# Variants of a minibinder against the carboxyl transferase β subunit of acetyl-CoA carboxylase

The starting design was a 69-residue minibinder that set two helices and their connecting loop against an alphaproteobacterial acetyl-coenzyme A carboxylase carboxyl transferase subunit beta. All structures and binding effects described here were computed, and none was measured.

Target sequence: MFLLYRRGRAERVSQTKTHKLPSSLKALFDGGVFTEVAVPEPLADPLQFRDQKKYPERMKAAQKATGERDAMLVAAGEIGRTPIVAAAQDFSFMGGSMGMYVGNAIIAAAEEAVKLKRPLILFSAAGGARMQEGILSLMQMPRSTVAIQMLKEAGLPYIVVLTHPTTGGVTASYAMLGDVQIAEPGALICFAGPRVIEQTIREKLPEGFQRAEYLLDHGMLDRVTARTKLREELITITRMLLRQSPAVRGDLPAPEPTAAAPAAAAKAT

Starting design: GEEKLKEFLEENSIMLRAKEKFLDQAMAFAEEGGPGIFTDEQVKKLDVLYKFFKKTFARAQEAYQRLIS

The predicted pose of the binder on its target:
Amino acid sequence: MFLLYRRGRAERVSQTKTHKLPSSLKALFDGGVFTEVAVPEPLADPLQFRDQKKYPERMKAAQKATGERDAMLVAAGEIGRTPIVAAAQDFSFMGGSMGMYVGNAIIAAAEEAVKLKRPLILFSAAGGARMQEGILSLMQMPRSTVAIQMLKEAGLPYIVVLTHPTTGGVTASYAMLGDVQIAEPGALICFAGPRVIEQTIREKLPEGFQRAEYLLDHGMLDRVTARTKLREELITITRMLLRQSPAVRGDLPAPEPTAAAPAAAAKAT
Amino acid sequence: GEEKLKEFLEENSIMLRAKEKFLDQAMAFAEEGGPGIFTDEQVKKLDVLYKFFKKTFARAQEAYQRLIS
Repeated sequence: MFLLYRRGRAERVSQTKTHKLPSSLKALFDGGVFTEVAVPEPLADPLQFRDQKKYPERMKAAQKATGERDAMLVAAGEIGRTPIVAAAQDFSFMGGSMGMYVGNAIIAAAEEAVKLKRPLILFSAAGGARMQEGILSLMQMPRSTVAIQMLKEAGLPYIVVLTHPTTGGVTASYAMLGDVQIAEPGALICFAGPRVIEQTIREKLPEGFQRAEYLLDHGMLDRVTARTKLREELITITRMLLRQSPAVRGDLPAPEPTAAAPAAAAKAT
Repeated sequence: GEEKLKEFLEENSIMLRAKEKFLDQAMAFAEEGGPGIFTDEQVKKLDVLYKFFKKTFARAQEAYQRLIS
């Protein structure tokens, strides 16, 4: 058994809420300003998947419901005047599920971060692999792992914010590869769900097993941080990891989005 | 074996404590001066903690490689 050490405690707060894509990005970036990074289009419906509906129909419905192309948006901007690349999953898009577009987005985010010499901050939220893409969705695990390795080889920070929920192949790949692993309070973070584990070992799991606070106490996470404090912690962590000297003392740029600022390709949800 | 597993677990524990100390110190400094705003002396202290963390990370990784070889 590995020694899982209890960490210093993060403040524990109310029940976790699902991550919402454009609002979270506007709340992250200085003045709510960012540029969307282009994500290459994957092959459309290569497996001709069908259950009660055809995959293109499910895709169109999810796009209409969310206003998004797929489950991940890649953006470049500044936090506390520090340039970063962010990649954020949207659980409202087919459960945030990882398919070929999400894989392409992670690669595009890593390539942009390397090209611009910036840290990458990834916000995870997924119910797992996108079933409509079958085995191709599983191939996104090694693809995304290689993309994160490019960041590490370039010496650039990779920070993961795990939001509720983060499950399956997402947890088994890019969402647990961060140099710093931060979770939202109460988030479910698992490879297999607790029900599957209990059936396999035929024993009950401890209360709170696979929740953020349990994982923090057992050394799987670095911090558990409420959304209201997340931007400030990310500013601190990025500056520290980039080894930036103190800049001019002064007020940090406001985190609040501005309604008047035109956002290139950015959308509100 | 058992000796290599024990060695890895010990090195990994040291690395995790070093990481925690580094992050906790950064947050404590941020409470004093604001998010990500550090004095030159605070940067020097964080640099010492970061280098120690990186050293312990390398040791834990080496112990892991010996375990799985």

On binder helix 1, F22, A26, M27 and A30 lay along the target helix bearing T236 and M240, while K19 and L23 met target D222 and D24 paired with target R223. In the binder loop, P35 rested against target E232, I235 and L252, the G36 backbone hydrogen-bonded to target T236 and R239, and F38 covered target T236 and M240. From helix 2, V43, L46 and D47 reached target P246, M240 and R243, respectively.

Each mutant was made from, and compared with, the best design up to that point, called the working design. All mutations were in the binder.

## 1. L23I

L23I was predicted to bind far more tightly than the starting design. Leucine on helix 1 had contacted target D222, whereas isoleucine also reached R223. The binder shifted, and its F38 gained contact with target R239. The β-branched side chain may fit this surface better. This mutant became the working design.

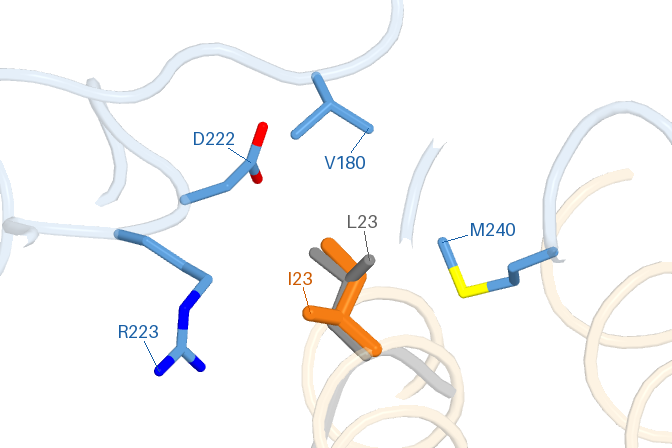
L23I beside target V180, D222, R223 and M240, with the old side chain in gray, the new one in orange and target residues in blue. Throughout, dashed lines are the polar contacts of just the one model drawn; a bond that most other predictions lack is treated as absent in the text.

## 2. I23H and V43T

Together, I23H and V43T were far inferior by the score. Binder I23 had lain against target D222 and R223, while V43 only grazed target R243 and Q244. The mutant could not be placed reliably. Both mutations added polarity, but their effects could not be separated.

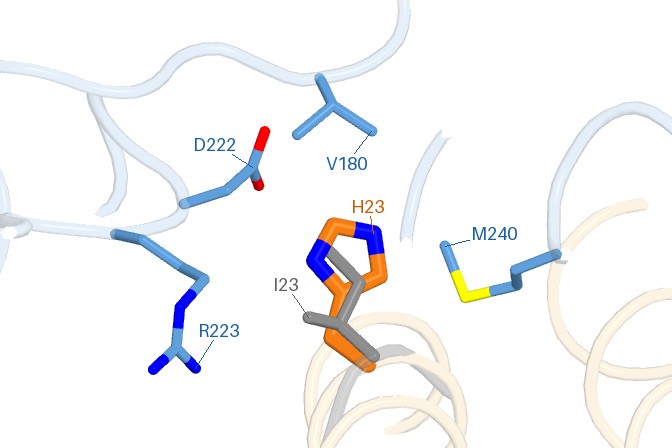
I23H, overlaid on the earlier pose, with target V180, D222, R223 and M240.

## 3. F38L

With F38L, the binder was predicted to bind much more weakly. The loop phenylalanine had spanned target T236, R239 and M240, and no dependable complex emerged with leucine. Hydrophobic character alone was apparently insufficient without the broad ring.

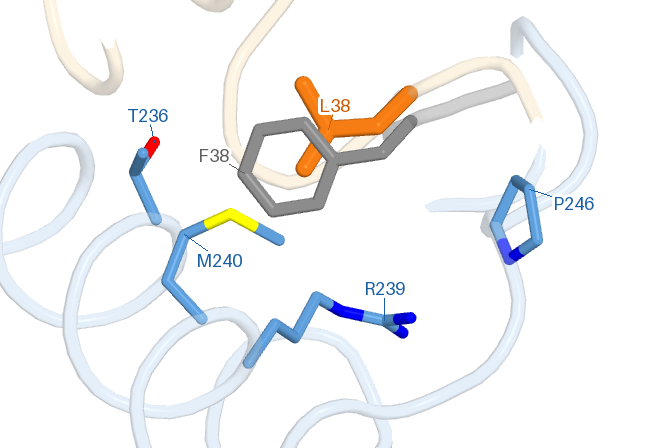
F38L with target T236, R239, M240 and P246.

## 4. L16M

L16M left the score essentially unchanged. On helix 1, methionine settled against target G219, which leucine had only brushed. As the binder shifted, its I37 reached target P255 and its Y50 moved from target R243 to Q244. However, binder P35 left target L252, and binder D47 lost its salt bridge to target R243. Gains and losses may have cancelled, and L16 was kept.

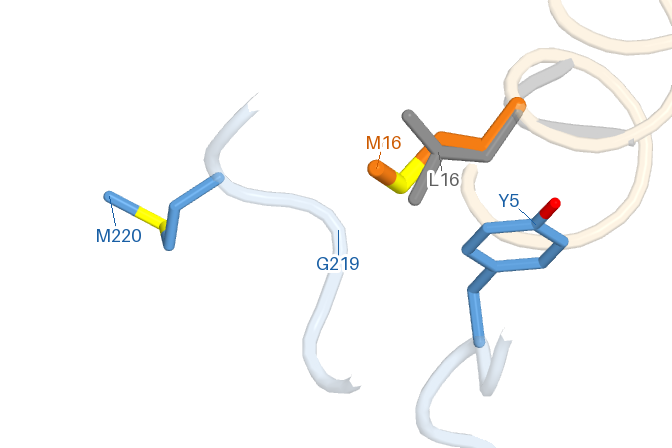
L16M, with the old binder overlaid on the new pose, near target Y5, G219 and M220.

## 5. G36I

The G36I mutant was far inferior by the score. The glycine backbone had hydrogen-bonded to target T236 and R239, and with isoleucine the binder's position became uncertain. A branched side chain probably crowded the target helix or disfavored the loop conformation behind those bonds.

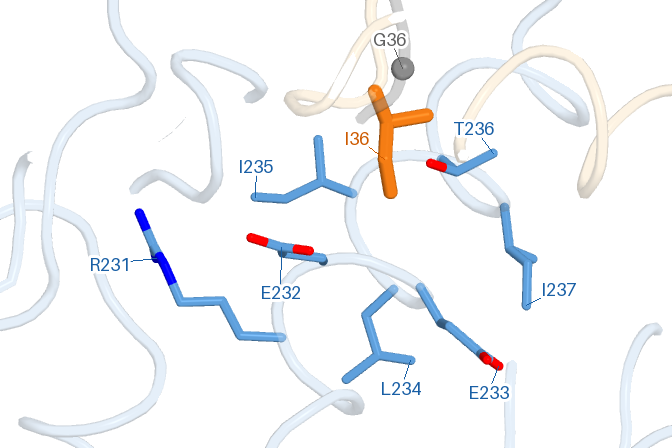
G36I, overlaid on the earlier pose, beside target R231 through I237.

## 6. I37N

Much tighter binding was predicted for I37N. Isoleucine in the loop had made only glancing contact with target R239 and G250. Asparagine lay against target R249, bonded to it through its own backbone, and hydrogen-bonded to the backbone of target G250. Binder V43 also gained contact with target Q244. A small amide seems to suit the backbone groups available in this target loop. I37N joined L23I in the working design.

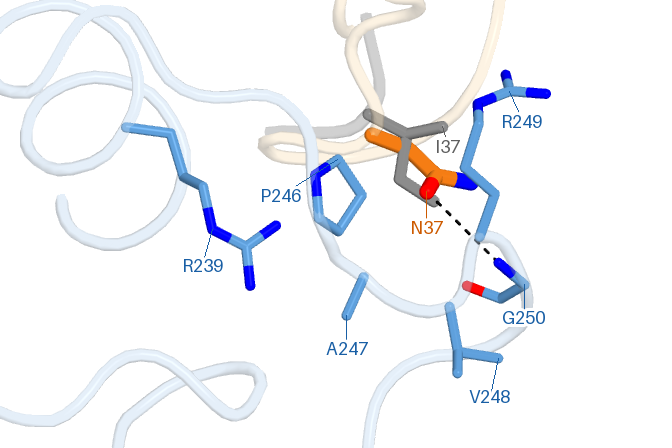
I37N with target R239 and P246 through G250.

## 7. V43Q and Y50D

The helix 2 pair V43Q and Y50D was predicted to bind far more weakly. Valine had nestled against target R243, Q244 and S245, which glutamine only skimmed. Aspartate kept the tyrosine's contact with target R243 and added a salt bridge, but binder K54 now sat near that same positive charge. Binder N37, F38 and D40 also lost interactions with target R249, M240 and S245, respectively. These losses plausibly outweighed the new ion pair, though neither mutation could be singled out.

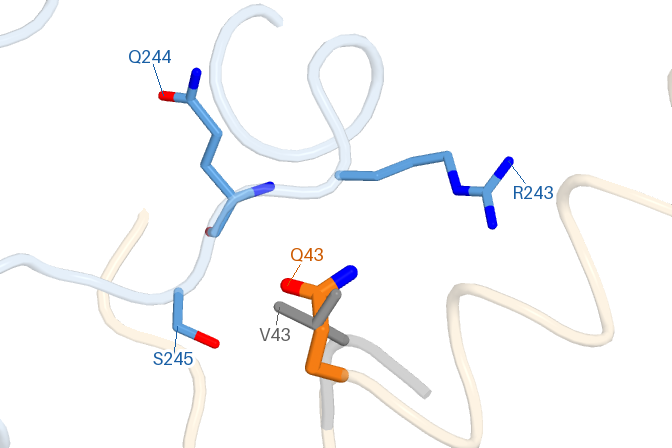
V43Q with target R243, Q244 and S245.

## 8. F22L and V43L

Combining F22L with V43L gave a mutant far inferior by the score. Binder F22 had contacted target M240, and V43 the target loop from R243 to S245. No trustworthy arrangement was found for the mutant, so contacts could not show which change was responsible.

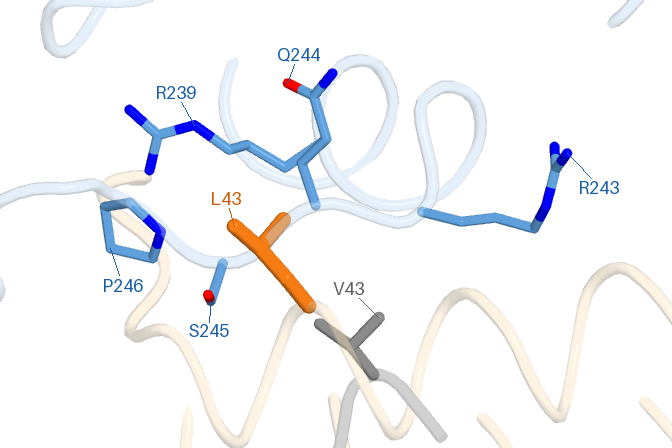
V43L, overlaid on the earlier pose, with target R239 and R243 through P246.

## 9. N37V and Y50I

Predicted binding was much weaker with N37V and Y50I. Binder N37 had bonded to target R249 and G250, and Y50 had leaned on target R243. The mutant had no well-defined placement. Valine cannot form side-chain hydrogen bonds and isoleucine lacks the tyrosine ring, so either loss may have mattered.

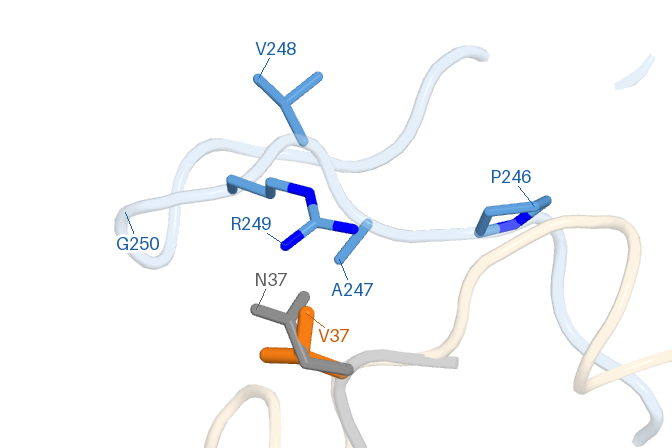
N37V beside target P246 through G250.

## 10. F38Y and V43L

By the score, F38Y with V43L was far inferior. Binder F38 had covered target T236, R239 and M240, with V43 against the following target loop, but the new complex was too uncertain to interpret. Burying a hydroxyl could be costly, although V43L, shared with mutant 8, might alone account for the result.

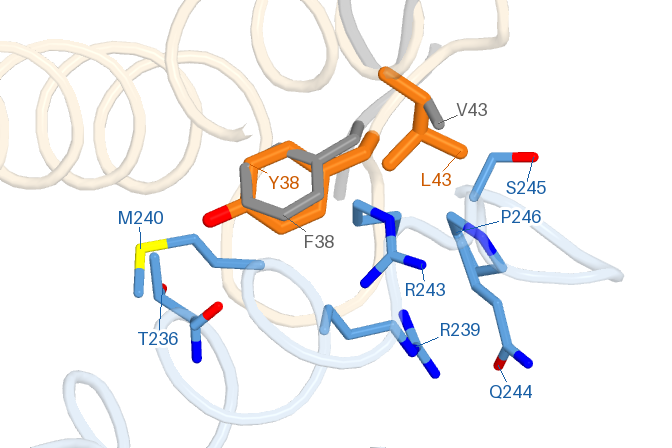
F38Y and V43L, overlaid on the earlier pose, with target T236, R239, M240 and R243 through P246.

## 11. P35Y and G36Q

The mutant carrying P35Y and G36Q was predicted to bind far more weakly. Proline had contacted target E232, I235 and L252, next to the glycine's bonds with target T236 and R239. The binder no longer docked convincingly. As with G36I, added bulk may have distorted the loop, though the contribution of P35Y remained unresolved.

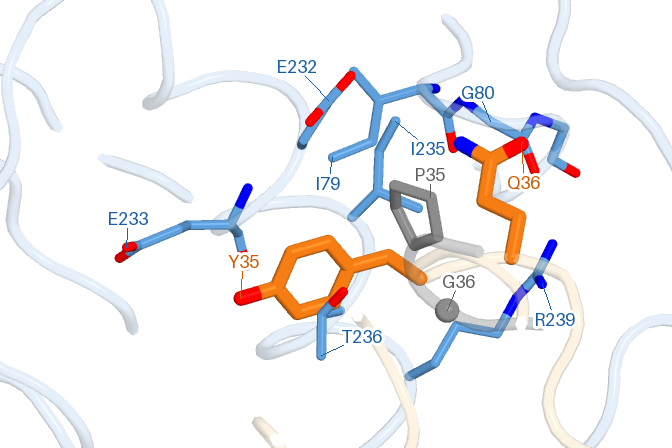
P35Y and G36Q, overlaid on the earlier pose, with target residues including E232, I235, T236 and R239.

## 12. K19G

K19G proved far inferior by the score. This helix 1 lysine had formed a salt bridge with target D222 and a hydrogen bond to the backbone of target D179. With glycine, the binding mode was unclear. The mutation presumably removed a polar anchor and may also have loosened the helix.

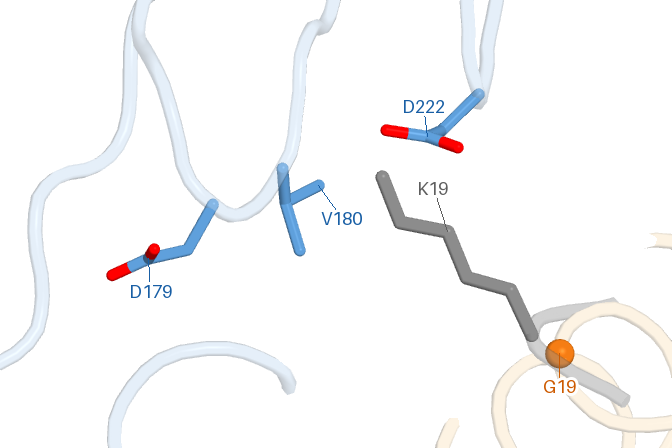
K19G, overlaid on the earlier pose, with target D179, V180 and D222.

## 13. F22L and F57E

F22L with F57E was superior by the score. Leucine preserved the contact with target M240. On helix 2, F57 had had no lasting target partner, and glutamate there lay near the like-charged target D179. Binder Y50 gained target L241, while binder P35 lost target I235. These contacts did not clearly explain the gain, and neither mutation could be credited alone. Tolerance of L22 here did suggest that V43L had been the liability in mutant 8. Both F22L and F57E entered the working design.

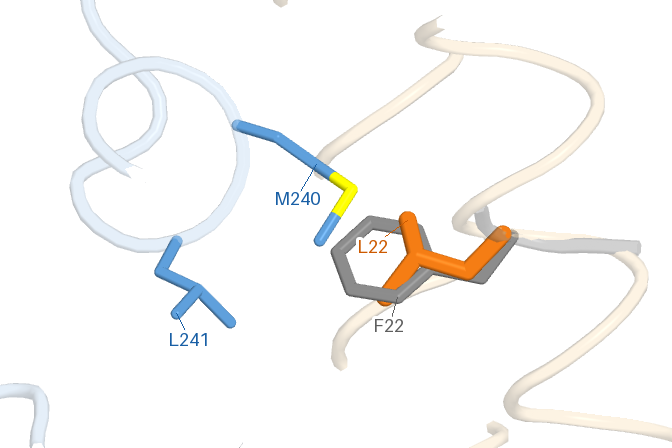
F22L with target M240 and L241.

## 14. F52E

F52E made no appreciable difference to predicted binding. Neither residue at this helix 2 position engaged the target consistently, which probably explains why a new charge was tolerated. F52 was retained.

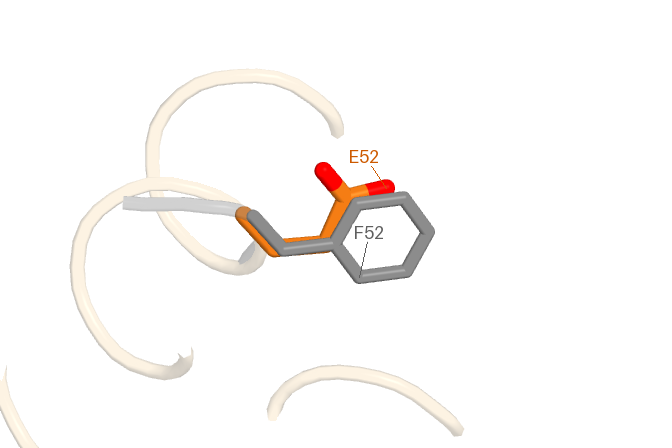
F52E, with no target residue close enough to be drawn.

## 15. M27Q

The M27Q mutant scored about level with the working design. Methionine on helix 1 had stretched across target R223, E233, T236 and I237, whereas glutamine hydrogen-bonded to E233. Binder P35 also regained target I235. These gains may have offset the lost packing, and the mutation was not carried forward.

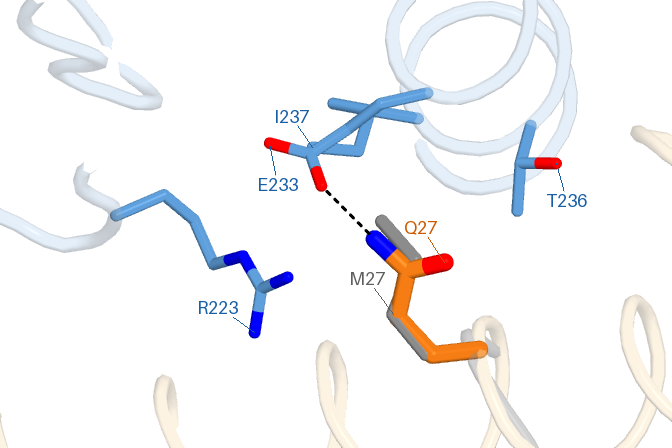
M27Q with target R223, E233, T236 and I237.

## 16. K54R

K54R was predicted to bind about as tightly as the working design. Both side chains formed a salt bridge from helix 2 to target D179, suggesting that either cation could serve. Lysine stayed.

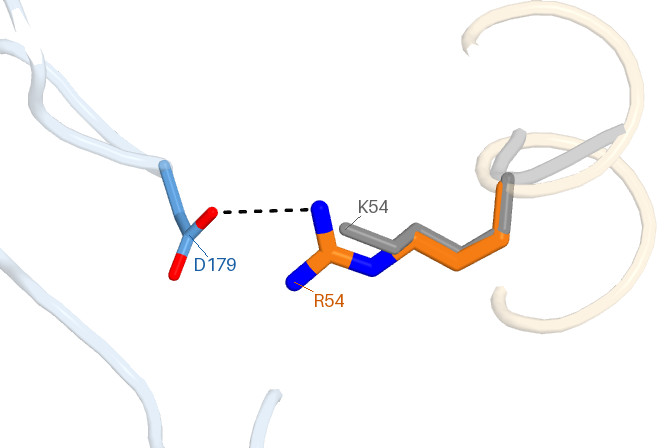
K54R with target D179.

## 17. V43S

Weaker binding was predicted for V43S. Valine had fitted against target R243, Q244 and S245, but serine made only marginal contact with Q244 and P246. Hydrogen bonds from binder N37 to target R249 and G250 disappeared, as did that from binder D40 to target S245. Valine's compact nonpolar bulk may help seat this target loop for the neighboring bonds.

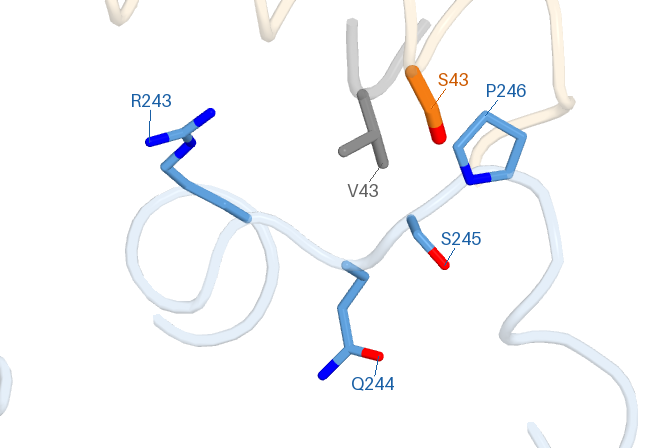
V43S with target R243, Q244, S245 and P246.

## 18. F38N

F38N was far inferior by the score. The ring's contacts with target T236, R239 and M240 vanished, and asparagine found no stable partner. The binder moved, its P35 leaving target E232 and L252 and its G36 losing the bond to target T236. Together with F38L, this suggested that the ring held the binder loop in place.

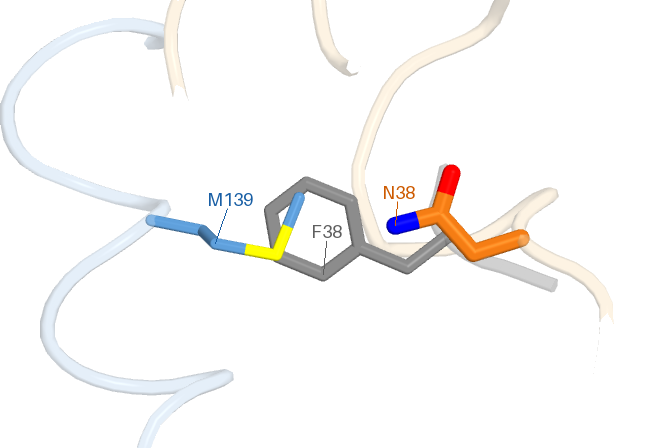
F38N, with the old binder overlaid on the new pose, and target M139.

## The final design and what the target favors

The best design overall was mutant 13, carrying F22L, L23I, I37N and F57E. It was predicted to bind far more tightly than the starting design, and its interface was modelled with confidence.

Final design: GEEKLKEFLEENSIMLRAKEKLIDQAMAFAEEGGPGNFTDEQVKKLDVLYKFFKKTEARAQEAYQRLIS

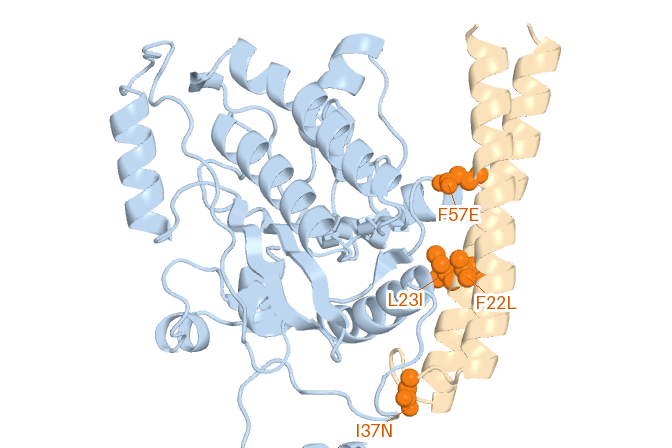
The final complex, with the target in pale blue, the binder in pale orange and side chains that differ from the start as orange spheres.

The predictions favored a nonpolar center over target T236 and M240, flanked by polar anchors. On binder helix 1, this meant lysine at 19 for target D179 and D222, isoleucine at 23 against target V180, D222, R223 and M240, and leucine or phenylalanine at 22. In the loop, they favored glycine at 36 for backbone bonding, asparagine at 37 for target R249 and G250, and phenylalanine at 38. Binder P35 also contacted the target but was never changed alone. On helix 2, valine at 43 suited the target loop from R243 to S245, while D47 and Y50 engaged target R243 and either lysine or arginine at 54 paired with target D179.

The predictions disfavored bulk at binder position 36, smaller side chains at 38, serine at 43 and removal of the lysine side chain at 19. Other replacements at 43 also fared poorly, though only in double mutants. Positions 16, 27 and 52 tolerated the changes tried without benefit. An added contact or salt bridge did not improve predicted binding where the loop's existing hold on the target was broadly eroded.